Sequence variants of a nanobody against a SiaC family protein

The target is a SiaC family regulatory phosphoprotein domain-containing protein from Bacteroidota: MNPIKIEGTEDTPAVCLDKTIGVFEVSGRSLPEDAAGFYAPILKWLENYAADPNPKTEFTIKLEYFNTASSKLLLDLLTRLEKISNAKILWYSYEDDEDMQEAGQEFSELVEVPFELKNF

The starting binder is a 126-residue nanobody (VHH): QVQLQESGGGLVQPGGSLRLSCAASGFTFRLNPMYWVRQAPEKGLEWVSTIFRYLGFTYYKDSVKGRFTVSRDNAKNTLYLQMNSLKPEDAAQYYCAKNKSPHAKGPRPDVENVYRGQGTQVTVSS

In silico complex, binder last:
């Protein structure tokens, strides 16, 4: 399946989803004007990936910020990982960013996928 | 100790509205997801609604979506349920609830594994 590579902007995250090299990463800032439109191809890619996943999947979230609209799409994204055997979510936050740490903790309570809460 | 005190129940006609309140103490309210559950006579406990602590996600049983609204006031340690367009099938004892397990996952609690108060009765005349 073809990889997704999206270059980040000031208001939209960088995305790299590549089954062949085993990279699954969303990074940067998420304030897209059309959150549903931005995340739709990512959600579709993950749906297709889940049909024949790699033996291990480490999905990395390195977001410095996200707005309310993005939080709903992030929940959808992370929930899609529940179908994937041996999936894990790596949630990064700066040590002094209590908001991002709390967001990661709450997502870990919402989805049935193991989380590792890590510092940059 | 966890203490939950529900209030605001009563008798209403179909189509009516009620606002339930739940005063909470004995735990750090703002750090906990909170739930509404209900029980009709001779039936089991049924999950109604969930509100999460930080990102503000809310969840509803399908039969109450668009009619019920859960909210919370962390400064007052109070959970609310605004119930509009009430139907006879909504009649039940309503409880606010806190998960007993700190490791519970998902938007719905295991209704058998929650702290709850004595409840408040909602009756819808038929």
């Amino acid at each position: 399946m073809n990889p997704i590579k999206i270059e980040g902007t000031e208001d939209t995250p960088a995305v790299c989803l590549d089954k062949t090299i085993g990279v699954f990463e969303v990074s940067g800032r998420s304030l897209p004007e059309d959150a549903a439109g931005f995340y739709a191809p990512i959600l579709k890619w993950l749906e297709n990936y889940a049909a024949d996943p790699n033996p291990k999947t480490e999905f990395t979230i390195k977001l410095e910020y996200f707005n309310t609209a993005s939080s709903k799409l992030l929940l959808d994204l992370l929930t899609r990982l529940e179908k994937i055997s041996n999936a894990k979510i790596l949630w990064y936050s700066y040590e002094d960013d209590e908001d991002m740490q709390e967001a990661g903790q709450e997502f870990s309570e919402l989805v049935e996928v193991p989380f590792e809460l890590k510092n940059f | 100790q966890v203490q939950l005190q529900e209030s605001g129940g009563g008798l209403v006609q179909p189509g009516g509205s009620l606002r339930l309140s739940c005063a909470a103490s004995g735990f750090t309210f703002r750090l906990n997801p909170m739930y509404w559950v209900r029980q009709a006579p001779e039936k089991g406990l049924e999950w109604v609604s969930t509100i999460f602590r930080y990102l503000g996600f809310t969840y509803y049983k399908d039969s109450v979506k668009g009619r019920f609204t859960v909210s919370r006031d962390n400064a007052k340690n109070t959970l609310y349920l605004q119930m509009n367009s009430l139907k006879p099938e909504d009649a039940a004892q309503y409880y606010c609830a806190k998960n007993k397990s700190p490791h519970a996952k998902g938007p719905r609690p295991d209704v058998e594994n929650v702290y709850r108060g004595q409840g408040t009765q909602v009756t819808v005349s038929s």

The site is mostly helical. The target's Asp99, Glu102, Glu106 and Glu109 form an acidic stretch beside a largely hydrophobic patch made of Leu75, Phe107 and Leu110, with Ser71 and Lys72. The nanobody meets both with CDR2, while CDR3 hydrogen bonds to the target backbone at Ser108 and Glu109. Residues are numbered sequentially along each chain, not by an antibody scheme. All structures and outcomes are computed, so every statement about binding is a prediction from a modelled interface, not a measurement. Each trial makes one mutation in the template, the best design so far.

The first trial changes Pro107 to Tyr in CDR3, and predicted binding stays about the same. The proline only grazes the target's Leu110, and the tyrosine finds no lasting contact. The position appears to lie at the margin of the site, where a larger ring adds little. The template keeps Pro107.

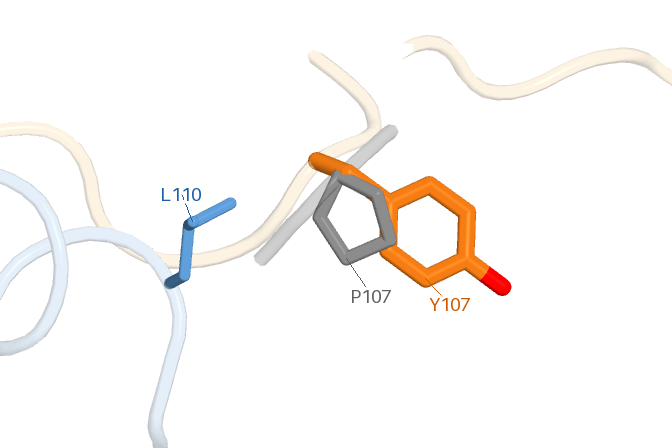
Pro107 to Tyr near the target's Leu110, with the old side chain in gray, the new one in orange and the target in blue. Throughout, dashed lines are the polar contacts of just the one model drawn; a bond that most other predictions lack is treated as absent in the text.

Changing Tyr54 to Lys in CDR2 gives a predicted gain. The tyrosine hydrogen bonds to the target's Asp99 and lies against Asp99, Glu102 and Ala103. The lysine forms a salt bridge with Asp99 and keeps the hydrogen bond from its own backbone to the target's Glu106. Next to it, the binder's Arg53 loses a salt bridge to Glu102 and settles against Glu106. A flexible, positive side chain plausibly suits this acidic surface better than a bulky ring. Lys54 is carried forward.

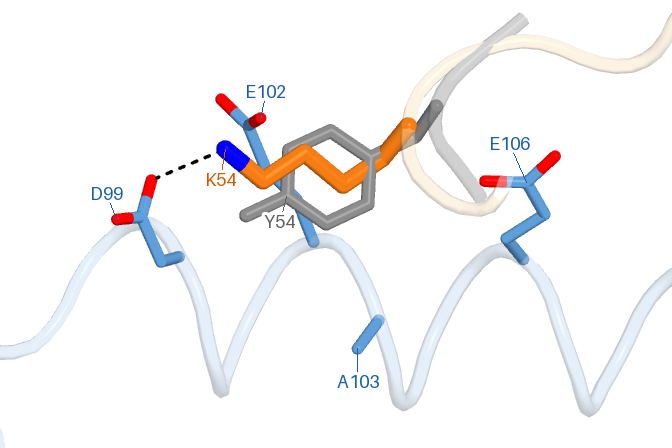
Tyr54 to Lys, with the target's Asp99, Glu102, Ala103 and Glu106.

With Lys105 to Tyr in CDR3, the modelled interaction gets weaker. The lysine donates a hydrogen bond to the backbone of the target's Ser108, whereas the tyrosine rests against Glu112. Ring packing on an acidic loop residue seems a poor exchange for that bond, and Lys105 stays.

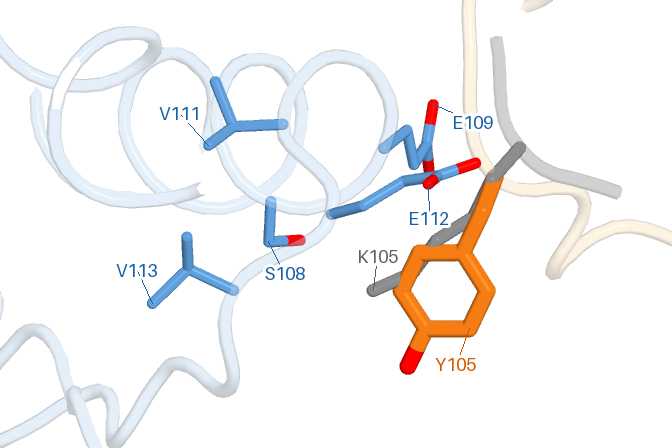
Lys105 to Tyr, with the target's Ser108, Glu109, Val111, Glu112 and Val113.

Arg53 to Asn, in CDR2, brings a predicted loss. The arginine lies along the target's Glu106, bonds to it through the backbone and forms a salt bridge with Glu109. The shorter, neutral asparagine hardly reaches either glutamate, so it appears to give up these contacts with nothing in return. The template is unchanged.

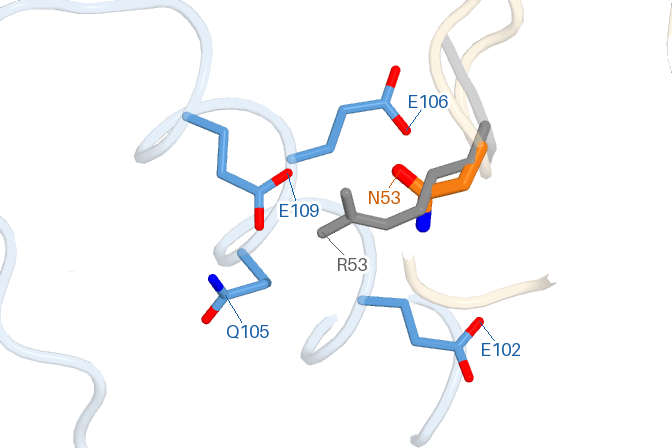
Arg53 to Asn, with the target's Glu102, Gln105, Glu106 and Glu109.

At the same position, Arg53 to Pro makes the modelled interaction stronger. Proline keeps only the packing against the target's Glu106, but other binder residues gain contacts: Lys54 adds a salt bridge to Glu102, and Lys105 adds hydrogen bonds to the target backbone at Val111 and Val113. Proline restricts its own backbone, and may hold CDR2 in a shape favorable enough to outweigh the lost Glu109 salt bridge, which asparagine would not do. Pro53 joins the template.

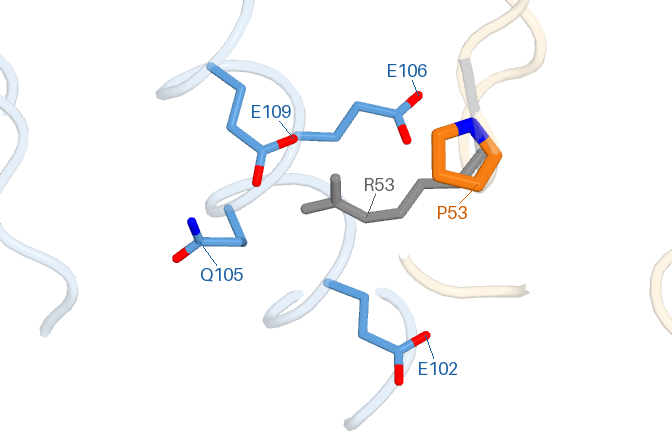
Arg53 to Pro, with the target's Glu102, Gln105, Glu106 and Glu109.

In CDR1, Leu31 to Asn lowers predicted binding. The leucine sits against the target's Glu102, while the asparagine holds no stable contact. The binder's Pro53 also loses its contact with Glu106, and Lys105 its bond to Val111. The nonpolar side chain may help seat the neighboring loops, and it is retained.

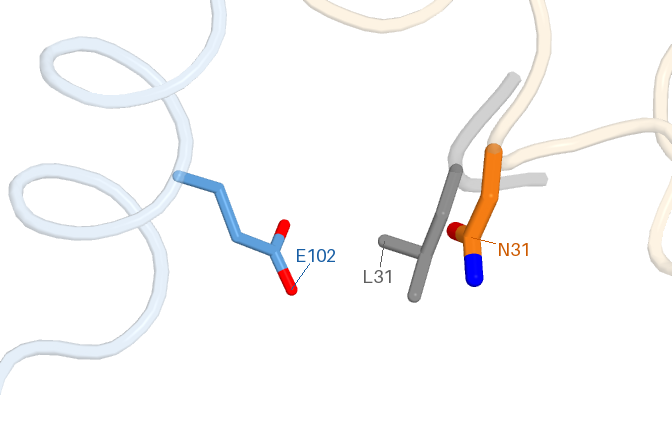
Leu31 to Asn beside the target's Glu102.

Lys54 to Val leaves the modelled interaction essentially unchanged. Valine cannot form the salt bridges to the target's Asp99 and Glu102, but it still touches Glu102 and Glu106 and keeps the backbone hydrogen bond to Glu106. The binder's Arg30 gains a salt bridge with the target's Glu98, which may compensate. A positive charge at position 54 therefore seems dispensable here, and the earlier gain may owe something to removing the tyrosine. Lys54 remains in the template.

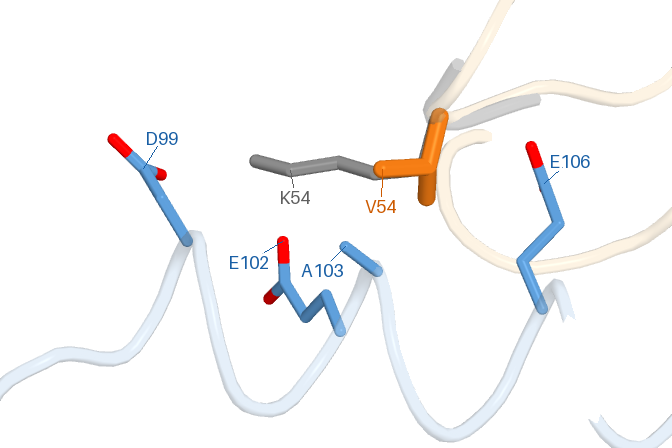
Lys54 to Val, with the target's Asp99, Glu102, Ala103 and Glu106.

Mutating Phe57 to Tyr in CDR2 results in a predicted loss. The phenylalanine nestles among the target's Ser71, Lys72, Leu75, Phe107 and Leu110. Tyrosine hydrogen bonds to the side chain and backbone of Ser71, but its packing is reduced to Leu75 and Leu110. The new polar bonds apparently do not repay the poorer fit of the ring, so Phe57 is kept.

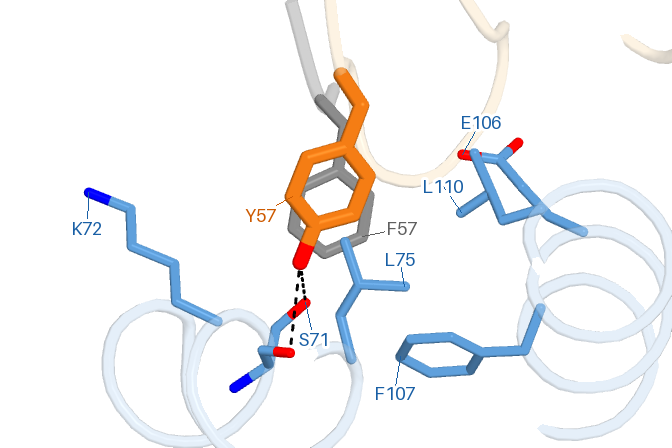
Phe57 to Tyr among the target's Ser71, Lys72, Leu75, Phe107 and Leu110.

Gly106 to Leu, in CDR3, causes a large predicted loss. The glycine makes a backbone-to-backbone hydrogen bond with the target's Glu109. The leucine variant cannot be placed reliably on the target, so its contacts are unknown. A likely reading is that this close approach needs the small size or backbone freedom of glycine, which the template retains.

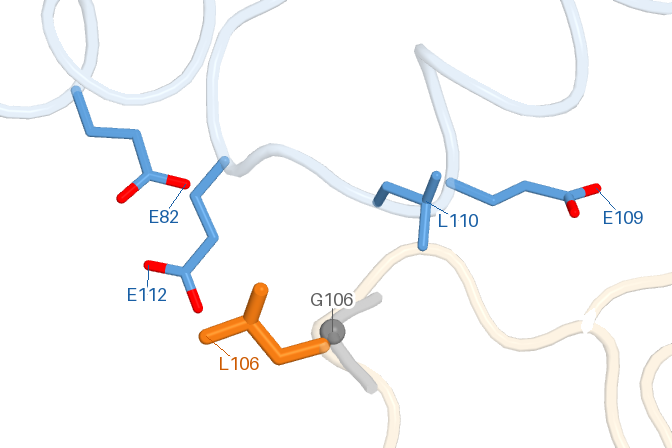
Gly106 to Leu, with the target's Glu82, Glu109, Leu110 and Glu112.

When Leu55 is changed to Arg in CDR2, the modelled interaction gets much weaker. The leucine fits against the target's Phe66, Phe107 and Glu106, and its backbone hydrogen bonds to Glu106. No dependable binding arrangement emerges for the arginine variant. Although the site is acidic overall, this side chain faces aromatic rings, where a long, charged group is probably costly to bury. The mutation is dropped.

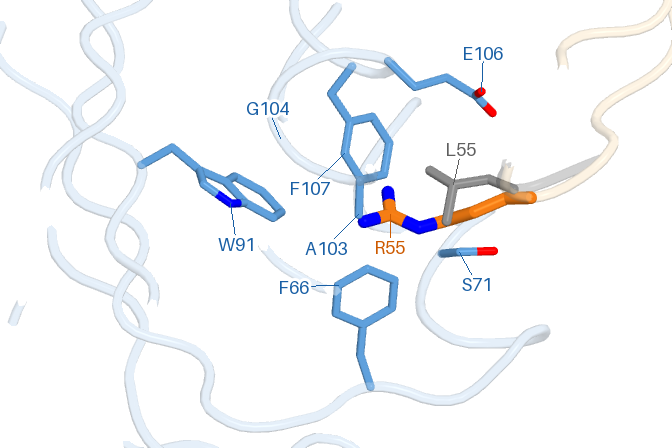
Leu55 to Arg, overlaid on the template's pose, with the target's Phe66, Trp91, Ala103, Glu106 and Phe107.

Phe57 to Trp produces a large predicted loss. The tryptophan still contacts the target's Ser71, Lys72, Leu75 and Leu110, but no longer Phe107. Elsewhere, the binder's Phe52 gains contact with Glu109, while Pro53 parts from Glu106 and Lys105 from Val111. The larger ring seems to shift the nanobody on the site, suggesting that shape matters as well as hydrophobicity. The template stays as it is.

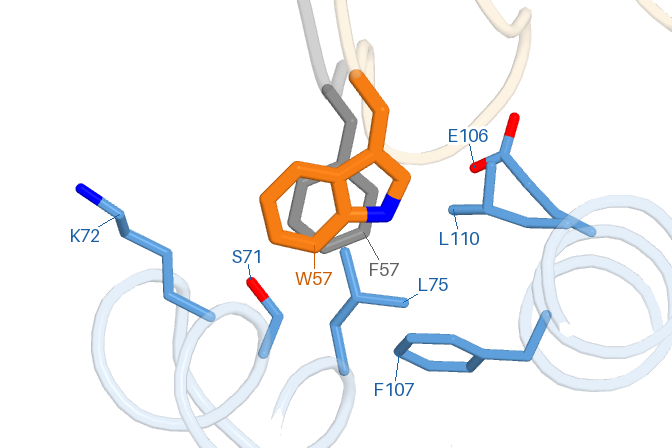
Phe57 to Trp among the target's Ser71, Lys72, Leu75, Phe107 and Leu110.

With Phe57 to Gln, predicted binding falls sharply. The model gives no trustworthy placement for this variant, so new contacts cannot be compared with the old. A flexible, polar amide presumably cannot replace a phenyl ring against the target's Leu75, Phe107 and Leu110. Phe57 is again retained.

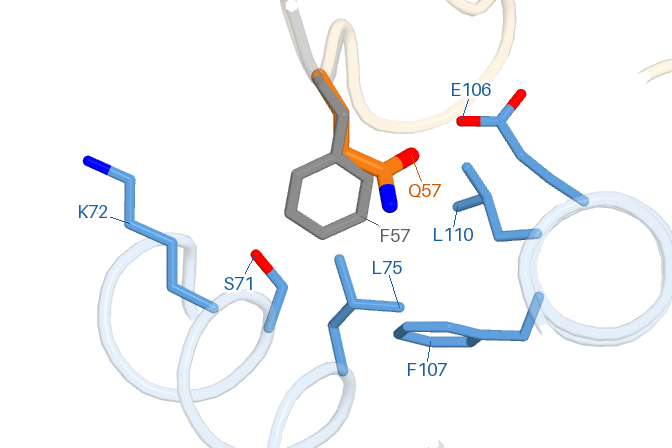
Phe57 to Gln, overlaid on the template's pose, with the target's Ser71, Lys72, Leu75, Phe107 and Leu110.

Leu55 to Val makes the modelled interaction far weaker. Valine keeps the contacts with the target's Glu106 and touches Ala103, but loses Phe66 and Phe107. The backbones of the binder's Gly56 and Phe57 gain hydrogen bonds to Glu106, yet Pro53, Phe57 and Lys105 lose contacts with Glu106, Lys72 and Val111, respectively. Being nonpolar is evidently not enough, and the side chain probably needs leucine's reach to meet the aromatic rings. Leu55 stays.

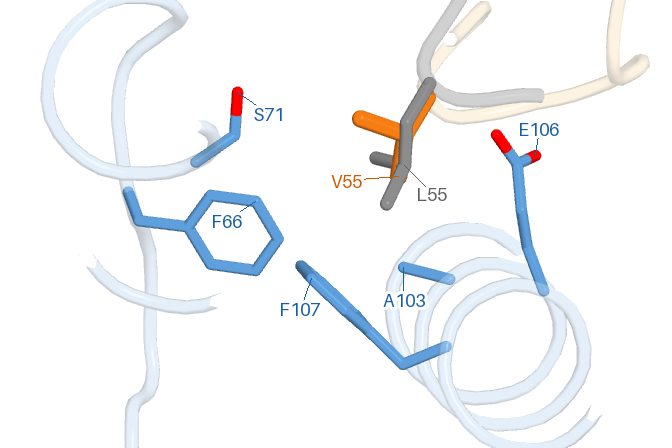
Leu55 to Val, with the target's Phe66, Ala103, Glu106 and Phe107.

Changing Phe52 to Tyr in CDR2 yields a large predicted gain. Both rings lie against the target's Glu106 and Leu110, and the added hydroxyl shows no hydrogen bond to the target. The differences appear in CDR3, where His103 gains hydrogen bonds to the target's Gln105 and Glu109, and Lys105 loses its bond to Val113. The hydroxyl may act indirectly by repositioning that loop, but the contacts at position 52 do not explain the size of the effect. Tyr52 enters the template.

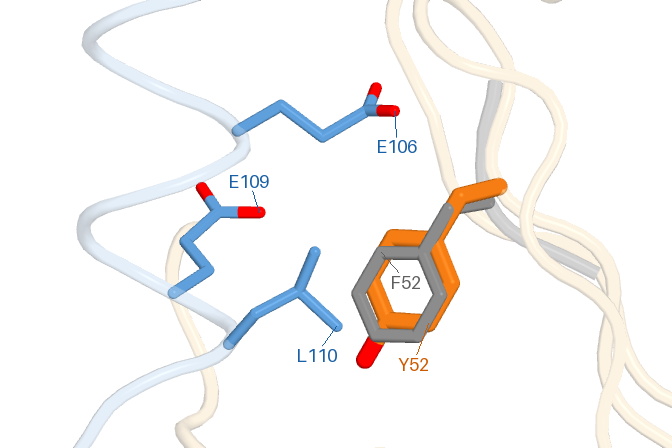
Phe52 to Tyr, with the target's Glu106, Glu109 and Leu110.

Gly106 to Lys leads to a large predicted loss. The lysine forms a salt bridge with the target's Glu112, but the backbone hydrogen bond to Glu109 disappears, as does the bond from the binder's Lys105 to Val111. Together with the leucine result, this suggests that a sizeable side chain here disrupts the backbone pairing, even when its charge complements the target. Gly106 is kept.

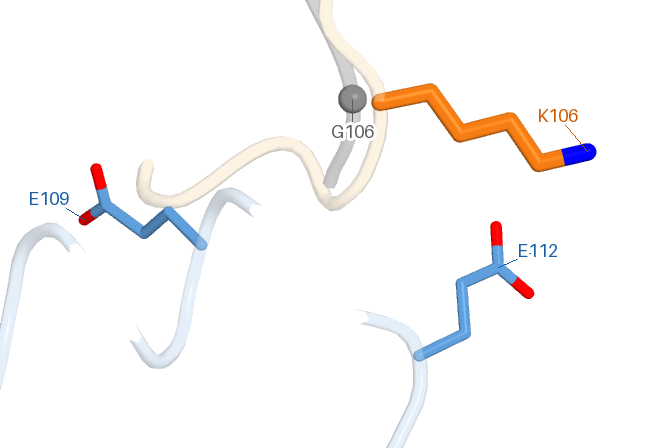
Gly106 to Lys, with the target's Glu109 and Glu112.

After Pro53 to Lys, the modelled interaction is much weaker. The lysine still touches the target's Glu106 and forms a salt bridge with Glu109, which also accepts a hydrogen bond from the binder's Tyr52. However, the binder's Leu31 and Lys54 both lose their hold on Glu102. As with arginine, a salt bridge from this position seems to be worth less than the loop shape that proline supports. Pro53 remains.

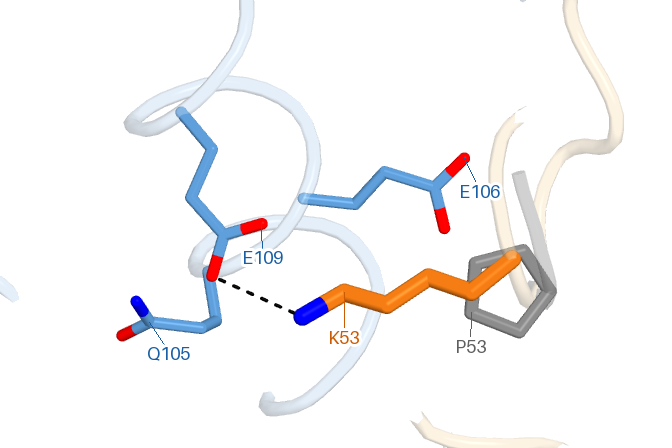
Pro53 to Lys, with the target's Gln105, Glu106 and Glu109.

The best design overall carries Phe52 to Tyr, Arg53 to Pro and Tyr54 to Lys. Its predicted binding is far stronger than that of the starting nanobody, and its interface is modelled with confidence.

Its sequence is: QVQLQESGGGLVQPGGSLRLSCAASGFTFRLNPMYWVRQAPEKGLEWVSTIYPKLGFTYYKDSVKGRFTVSRDNAKNTLYLQMNSLKPEDAAQYYCAKNKSPHAKGPRPDVENVYRGQGTQVTVSS

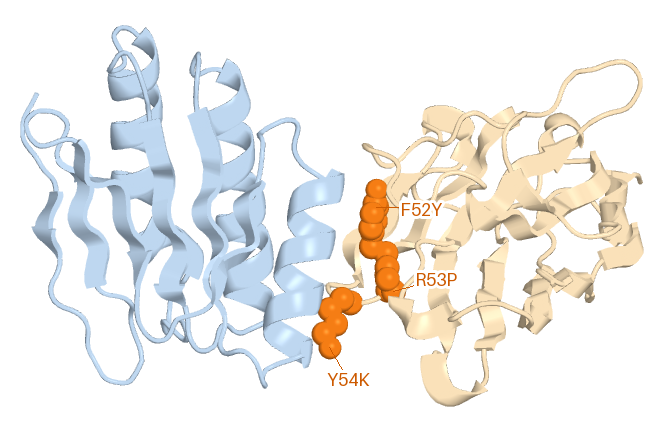
The final complex, with the target in pale blue, the nanobody in pale orange and its changed side chains Tyr52, Pro53 and Lys54 as orange spheres.

Against this target, the predictions favor a closely fitted nonpolar center in CDR2. The binder's Leu55 reaches the target's Phe66 and Phe107, and its Phe57 covers the patch around Leu75, Phe107 and Leu110. Shortening or charging position 55 is disfavored, as is making position 57 larger or more polar. Alongside them, the models prefer tyrosine at 52, against the target's Glu106 and Leu110, and proline at 53. Position 54 is more tolerant: lysine pairs with the target's Asp99 and Glu102, but valine does about as well, and both keep the backbone bond to Glu106.

Outside CDR2, the predictions favor leucine at binder position 31, against the target's Glu102, and a CDR3 that lies close to the target backbone. That calls for lysine at 105, bonding to Ser108 and Val111, and glycine at 106, bonding to Glu109. They do not favor adding positive charge simply because the site is acidic: at binder positions 53, 55 and 106 it brings large predicted losses. A new salt bridge or hydrogen bond is best avoided when it costs the hydrophobic fit or the backbone pairing.